# Shaping a minibinder against a Streptomyces carrier domain-containing protein

The target is a carrier domain-containing protein from Streptomyces, possibly just one domain of it. Its site is largely helical, with many acidic side chains alongside exposed hydrophobic ones.

Target sequence: MNAPDSPDVLIRSAAASIAGRLAGEKGPVEALRSVVHMVDNDEAELAVDDLVRVIEFFGIRIRRTEHDQIVAAAAQLDALDSLTEVGVDRFIDD

Starting binder, a helical design of 66 residues: MTDVEILIEFAREQVERRRRRRRRRGRLSPEAEAEDREHGREWIRWAAEKKGFPDEVVREARAALA

Folding the sequences together gives this model.
Amino acid sequence: MNAPDSPDVLIRSAAASIAGRLAGEKGPVEALRSVVHMVDNDEAELAVDDLVRVIEFFGIRIRRTEHDQIVAAAAQLDALDSLTEVGVDRFIDD
Amino acid sequence: MTDVEILIEFAREQVERRRRRRRRRGRLSPEAEAEDREHGREWIRWAAEKKGFPDEVVREARAALA
Repeated sequence: MNAPDSPDVLIRSAAASIAGRLAGEKGPVEALRSVVHMVDNDEAELAVDDLVRVIEFFGIRIRRTEHDQIVAAAAQLDALDSLTEVGVDRFIDD
Repeated sequence: MTDVEILIEFAREQVERRRRRRRRRGRLSPEAEAEDREHGREWIRWAAEKKGFPDEVVREARAALA
């Protein structure tokens, strides 16, 4: 069993998977790129907060696997409050 | 409220949210504040695109956020 994925890996994976379904929706895709940029600049806690705000604002449906990645990242970053404030589980489309 | 005022108020909420999270982590700085202001201007563009506001409203709101 490998060590748990880092928050950076989890956020990048979730953002990439979500963006792949958005089929040229420029606004949401740009917003998700901004999230990844923050991860790349060592601001993963703010990135997870932005990610759930983007999901909420654009009404993005997410897969349970993506949700679980976001939860795992937020737990490692001590940022679960960002998720509960949004109610990010409302956006799971399973 | 005018469309411009709606966008400015929305953007200010996003900027303040980021500032609060940075403050909790002790990461406030003039550079971070500049980044957060630009983040607010990005939110104006994204929100206006979603709501269908015209470009002149977007330009005015982005300028006023400075």

Every structure here is a prediction, and every statement about binding is inferred from those models without any measurement. Each mutant carries one or more swaps in the binder and is compared with the parent sequence, the best design up to that point.

## The middle of helix 1 and its neighbors on helix 2

Q: What happens with Gln14→Trp, Glu16→Arg, Glu49→Ala and Lys51→Glu together?

A: Predicted binding is weaker. Gln14 hydrogen-bonds to target Arg53, whereas tryptophan lies against target Asp50 and Arg53. Ala49 gives up a hydrogen bond to the backbone of target Gly27, and binder positions 16 and 51 have no lasting contact either way. The lost hydrogen bonds may be responsible.

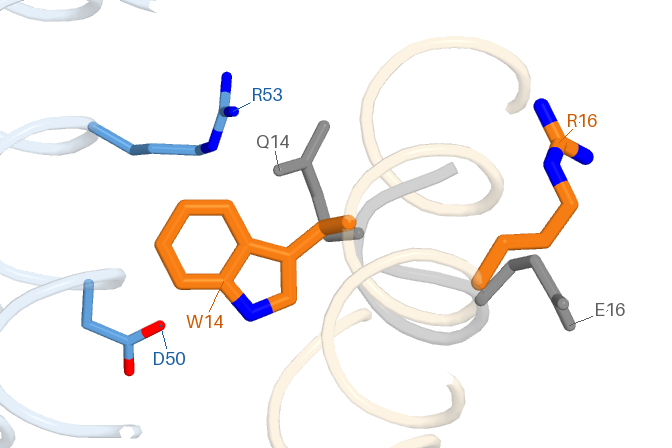
Gln14→Trp and Glu16→Arg with target Asp50 and Arg53, showing old side chains in gray, new ones in orange and target residues in blue. The close-ups each come from a single predicted structure, whose polar contacts are dashed; a bond that most other predictions lack is treated as absent in the text.

Q: How does a mutant with Glu13→Arg, Arg18→Gln, Trp46→Leu and Val58→Ala fare?

A: Its predicted binding is much weaker. Gln18 touches target Leu46 but loses the arginine's contact with target Met38 and salt bridge to Asp50. The binder's Trp46 covers target Glu30, Ala31, Ser34 and Phe58, while the smaller leucine meets only Gly27. Either loss could matter; the other swaps lie off the interface.

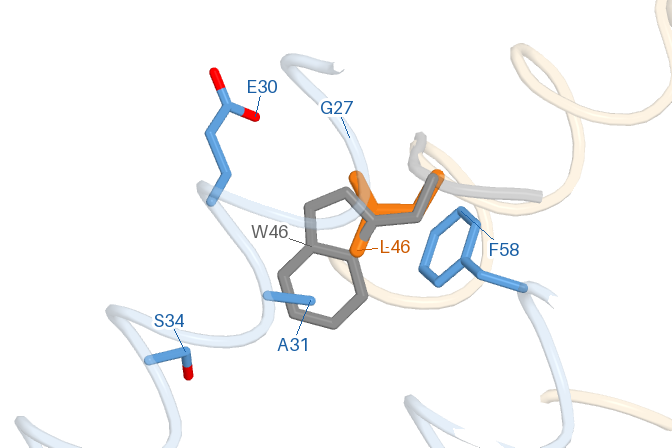
Trp46→Leu with target Gly27, Glu30, Ala31, Ser34 and Phe58.

Q: What does Gln14→Trp do alone?

A: It weakens predicted binding. Again the hydrogen bond to target Arg53 gives way to a ring resting against target Asp50 and Arg53. A bulky aromatic group seems poorly suited to this charged spot.

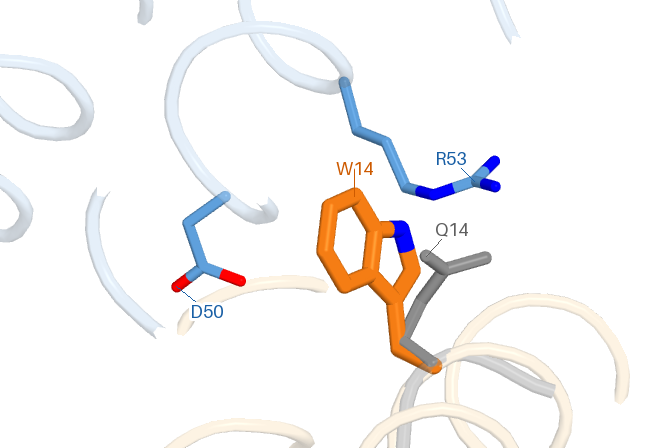
Gln14→Trp beside target Asp50 and Arg53.

Q: What about Glu13→Gly, Asp36→Asn, Ala47→Lys and Val58→Ala?

A: Binding is predicted to be weaker. Of these positions only 47 touches the target, at Phe57, before and after. Elsewhere, binder Arg18 loses its salt bridge to target Asp50. Glycine may loosen helix 1, or lysine may sit poorly on a hydrophobic patch, but neither effect is isolated.

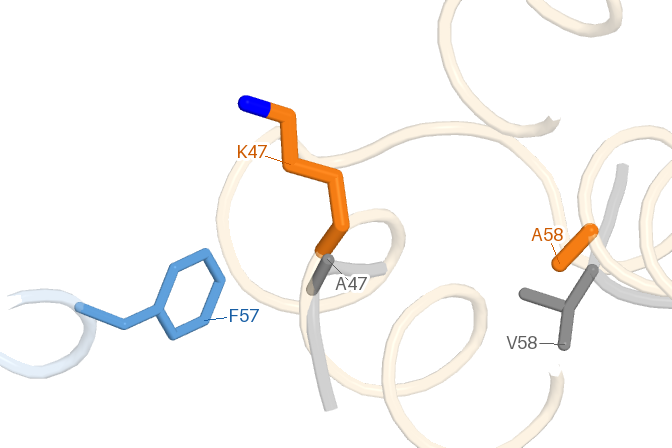
Ala47→Lys and Val58→Ala, with target Phe57.

Q: What follows from Arg18→His?

A: Predicted binding is much stronger, and this mutant becomes the parent sequence. Histidine keeps the contact with target Met38, adds target Leu46, and replaces the salt bridge to Asp50 with a hydrogen bond. Its compact polar ring appears to suit a place where hydrophobic side chains border an acid.

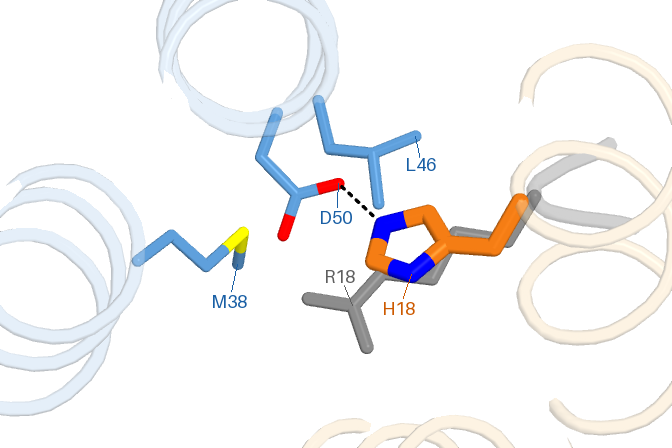
Arg18→His among target Met38, Leu46 and Asp50.

Q: And His18→Ser?

A: This swap makes predicted binding much weaker, so His18 stays. Serine only grazes target Leu46 and loses target Met38 and Asp50. It is probably too short to reach them, despite its ability to form hydrogen bonds.

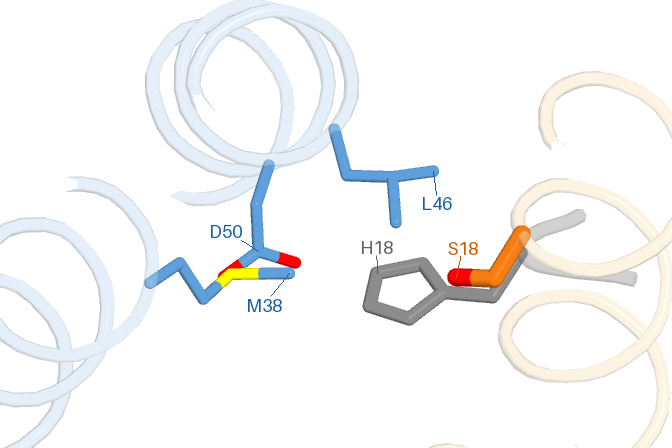
His18→Ser among target Met38, Leu46 and Asp50.

## The acidic stretch around target Glu43 and Glu45

Q: What comes of Glu35→Lys, His39→Leu, Glu42→Leu and Ala47→Leu?

A: Predicted binding is stronger, and all four swaps pass into the parent sequence. Glu35 sits near the like charge of target Glu43, where lysine forms a salt bridge. Leu39 keeps target Met38 but drops a hydrogen bond to Asp50, Leu42 brushes target Glu30 and Ser34, and Leu47 stays against target Phe57. Turning repulsion into attraction plausibly helps, though the gain belongs to the group.

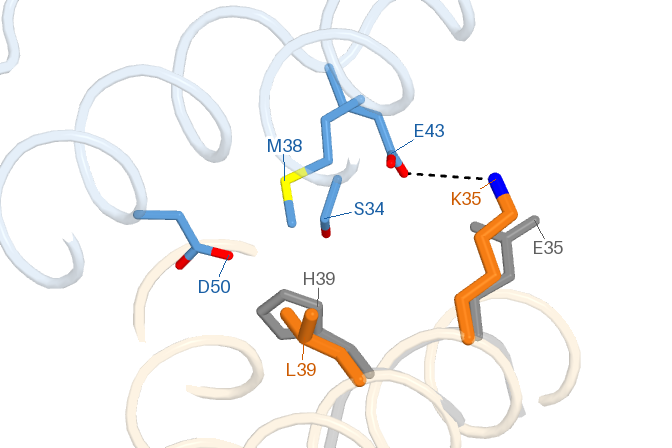
His39→Leu and Glu35→Lys with target Ser34, Met38, Glu43 and Asp50.

Q: How does Arg21→Leu compare?

A: Predicted binding is about the same, and the parent sequence keeps arginine. Leucine remains against target Leu46 and Asp49 but loses salt bridges to Glu45 and Asp81 and a hydrogen bond to Ser82. Binder Arg27 now pairs with target Glu45, which may compensate. Exposed salt bridges can also be worth little, because water competes for the charges.

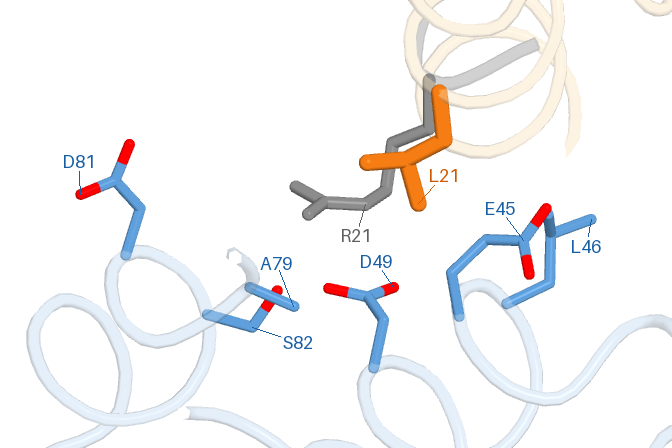
Arg21→Leu with target Glu45, Leu46, Asp49, Ala79, Asp81 and Ser82.

Q: What is the effect of Arg22→Asn, Lys35→Asn, Leu39→Asn and Trp46→Met?

A: The result is much weaker predicted binding. Binder positions 22 and 35 both lose salt bridges to target Glu43, although Asn35 hydrogen-bonds to it and Asn39 to target Asp50. Met46 retains target Ala31 and Phe58 but loses Glu30 and Phe57. The new hydrogen bonds apparently cannot repay the lost charge pairing and ring surface.

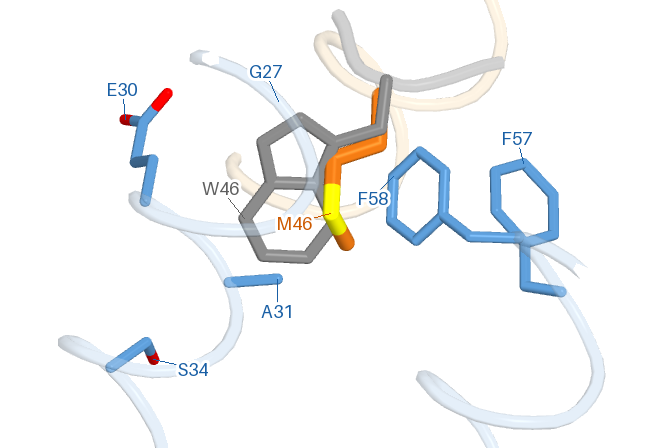
Trp46→Met with target residues including Glu30, Ala31, Phe57 and Phe58.

## The patch at target Phe57 and Phe58, and the periphery

Q: Where do Phe10→Ala, Arg22→Glu, Arg25→Ala and Trp43→Tyr lead?

A: Predicted binding is far weaker, and the mutant cannot be placed reliably on the target, so its contacts are unknown. In the parent sequence, Phe10 and Trp43 both rest on target Phe57, while Arg22 and Arg25 pair with target Glu43 and Glu45. Shrinking the aromatics while removing or reversing those charges probably undermines both regions.

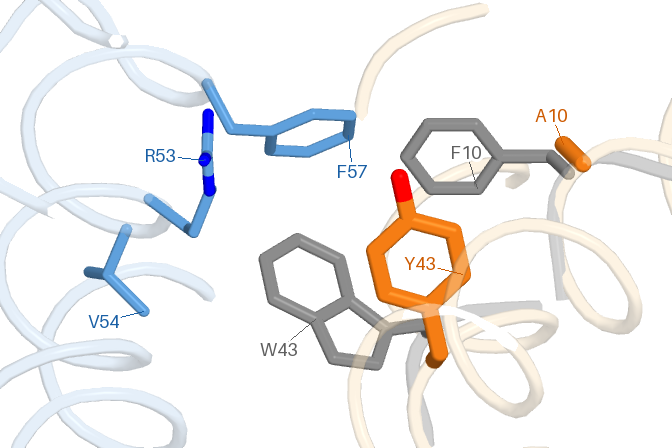
Trp43→Tyr and Phe10→Ala overlaid on the parent sequence's pose, with target Arg53, Val54 and Phe57.

Q: What does Asp3→Glu do?

A: It leaves predicted binding essentially unchanged and is not kept. The swap preserves the charge near the start of helix 1, where neither side chain holds a contact with the target.

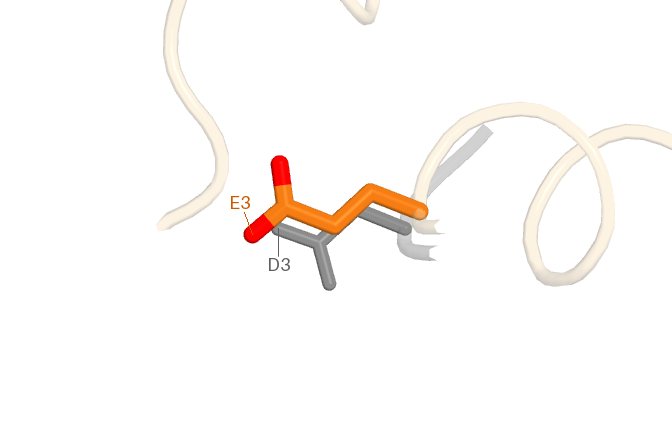
Asp3→Glu, with no target residue near enough to draw.

Q: What happens with Phe10→Leu, Arg21→Val, Lys35→Gln and Trp46→Phe?

A: Binding is predicted to be much weaker, with no trustworthy arrangement of the complex. The swaps alter side chains that meet target Phe57 and Phe58 and remove charges facing target Glu43, Glu45 and Asp81. With the new contacts unknown, no single cause can be picked out.

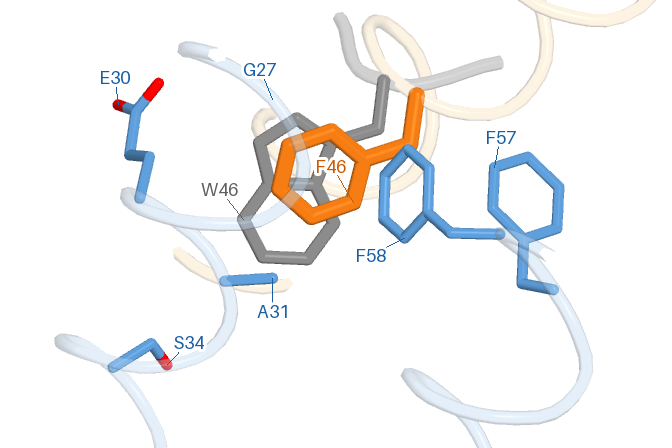
Trp46→Phe with target residues including Glu30, Ala31, Phe57 and Phe58.

Q: How about Arg21→His, Lys35→Arg, Arg45→His and Trp46→Phe?

A: Here too, predicted binding is much weaker. Arg35 preserves the salt bridge to target Glu43, but His21 loses those to target Glu45 and Asp81. Phe46 covers much the same surface as tryptophan without its hydrogen bond to target Glu30, and His45 only skims that glutamate, losing a salt bridge. Since leucine is tolerated at binder position 21, the looser hold on Glu30 is a reasonable suspect.

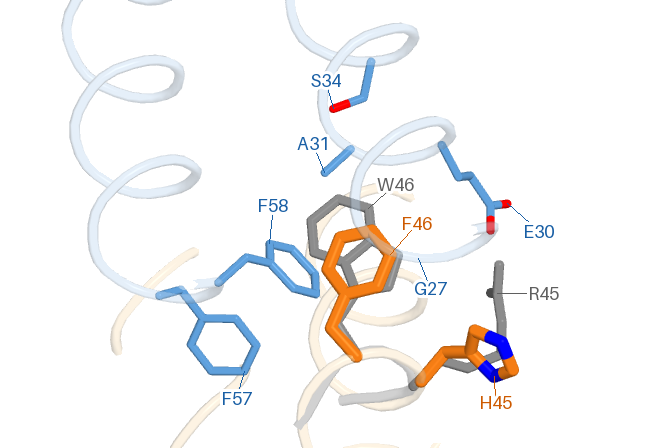
Trp46→Phe and Arg45→His with target residues including Gly27, Glu30, Phe57 and Phe58.

Q: What results from Leu39→Phe, Leu47→Asn, Glu49→Asp and Lys50→His?

A: Predicted binding holds about level, and the parent sequence stands. Phe39 touches target Asp50 as well as Met38, Asn47 still meets target Phe57, and His50 lies against target Phe57 and Phe58 without lysine's backbone hydrogen bond. Binder Asp49 loses a faint contact with target Gly27. Binder Trp46 leaves the target phenylalanines as Trp43 gains Phe58, so gains and losses may cancel.

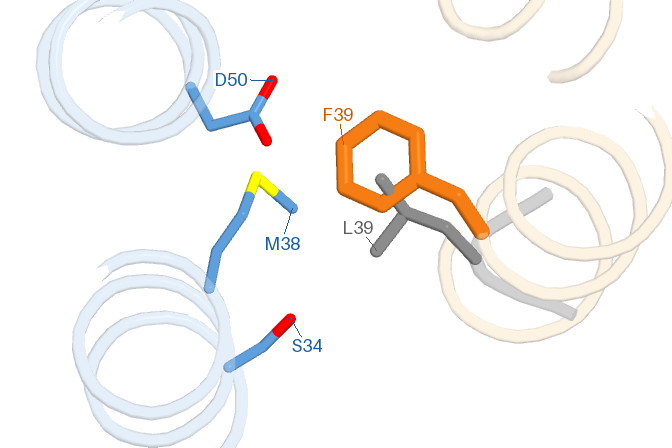
Leu39→Phe with target Ser34, Met38 and Asp50.

Q: How do Val15→Ala, His18→Ser, Ala32→Gly and Trp46→Leu act together?

A: They make predicted binding much weaker. Ser18 again loses target Met38 and Asp50, and that swap is already costly alone. The leucine replacing Trp46 keeps target Phe57 and Phe58 and reaches Gly27 but loses Glu30 and Ala31, which may add to the cost. Binder positions 15 and 32 stay clear of the target.

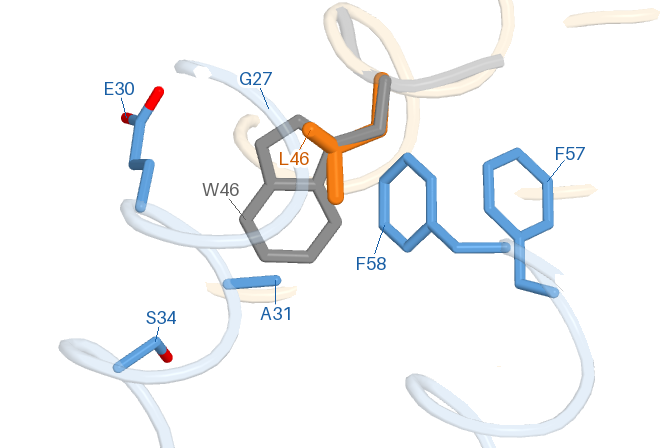
Trp46→Leu with target Gly27, Glu30, Ala31, Ser34, Phe57 and Phe58.

Q: What is the effect of Gln14→Lys?

A: There is no clear change in predicted binding, and glutamine stays. In this parent sequence neither residue engages the target consistently. Flexible lysine can presumably point into solvent, whereas the tryptophan tried earlier presses against charged target residues.

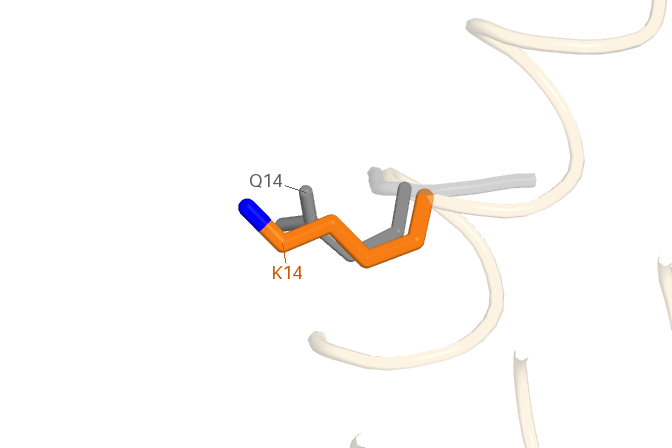
Gln14→Lys, with no target residue near enough to draw.

## The interface as a whole

The best design carries Arg18→His, Glu35→Lys, His39→Leu, Glu42→Leu and Ala47→Leu. Its predicted binding is much stronger than the starting binder's, and its interface is modelled with confidence.

Final sequence: MTDVEILIEFAREQVERHRRRRRRRGRLSPEAEAKDRELGRLWIRWLAEKKGFPDEVVREARAALA

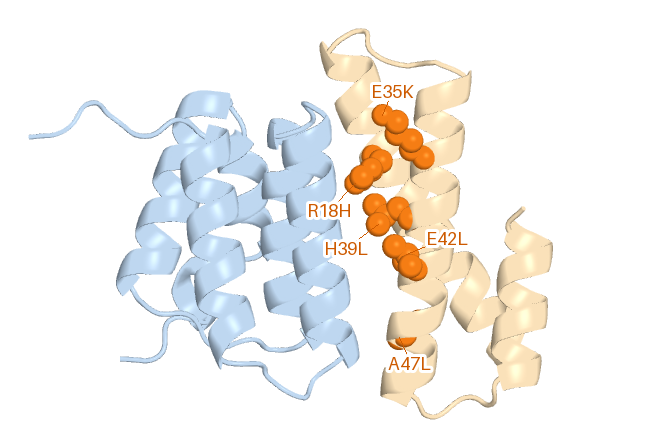
The final complex, with the target in pale blue, the binder in pale orange and side chains that differ from the start as orange spheres.

The predictions most clearly favor histidine at binder position 18, touching target Met38 and Leu46 while hydrogen-bonding to Asp50. They also favor positive charges facing the target's acids: Arg22 and Lys35 at target Glu43, Arg25 at target Glu45, and Arg45 at target Glu30. Binder Phe10, Trp43 and Trp46 supply large rings around target Phe57, with Trp46 also reaching Phe58 and bonding to Glu30. Support for these charges and rings comes from combined swaps, so their individual shares are uncertain.

Binder position 21 accepts leucine, and positions 39, 47 and 50 allow some variety while still touching the target's hydrophobic side chains. The predictions argue against serine at 18 and tryptophan at 14. Less directly, they discourage placing an acid opposite target Glu43 or replacing Trp46, which is missing only from mutants with much weaker predicted binding.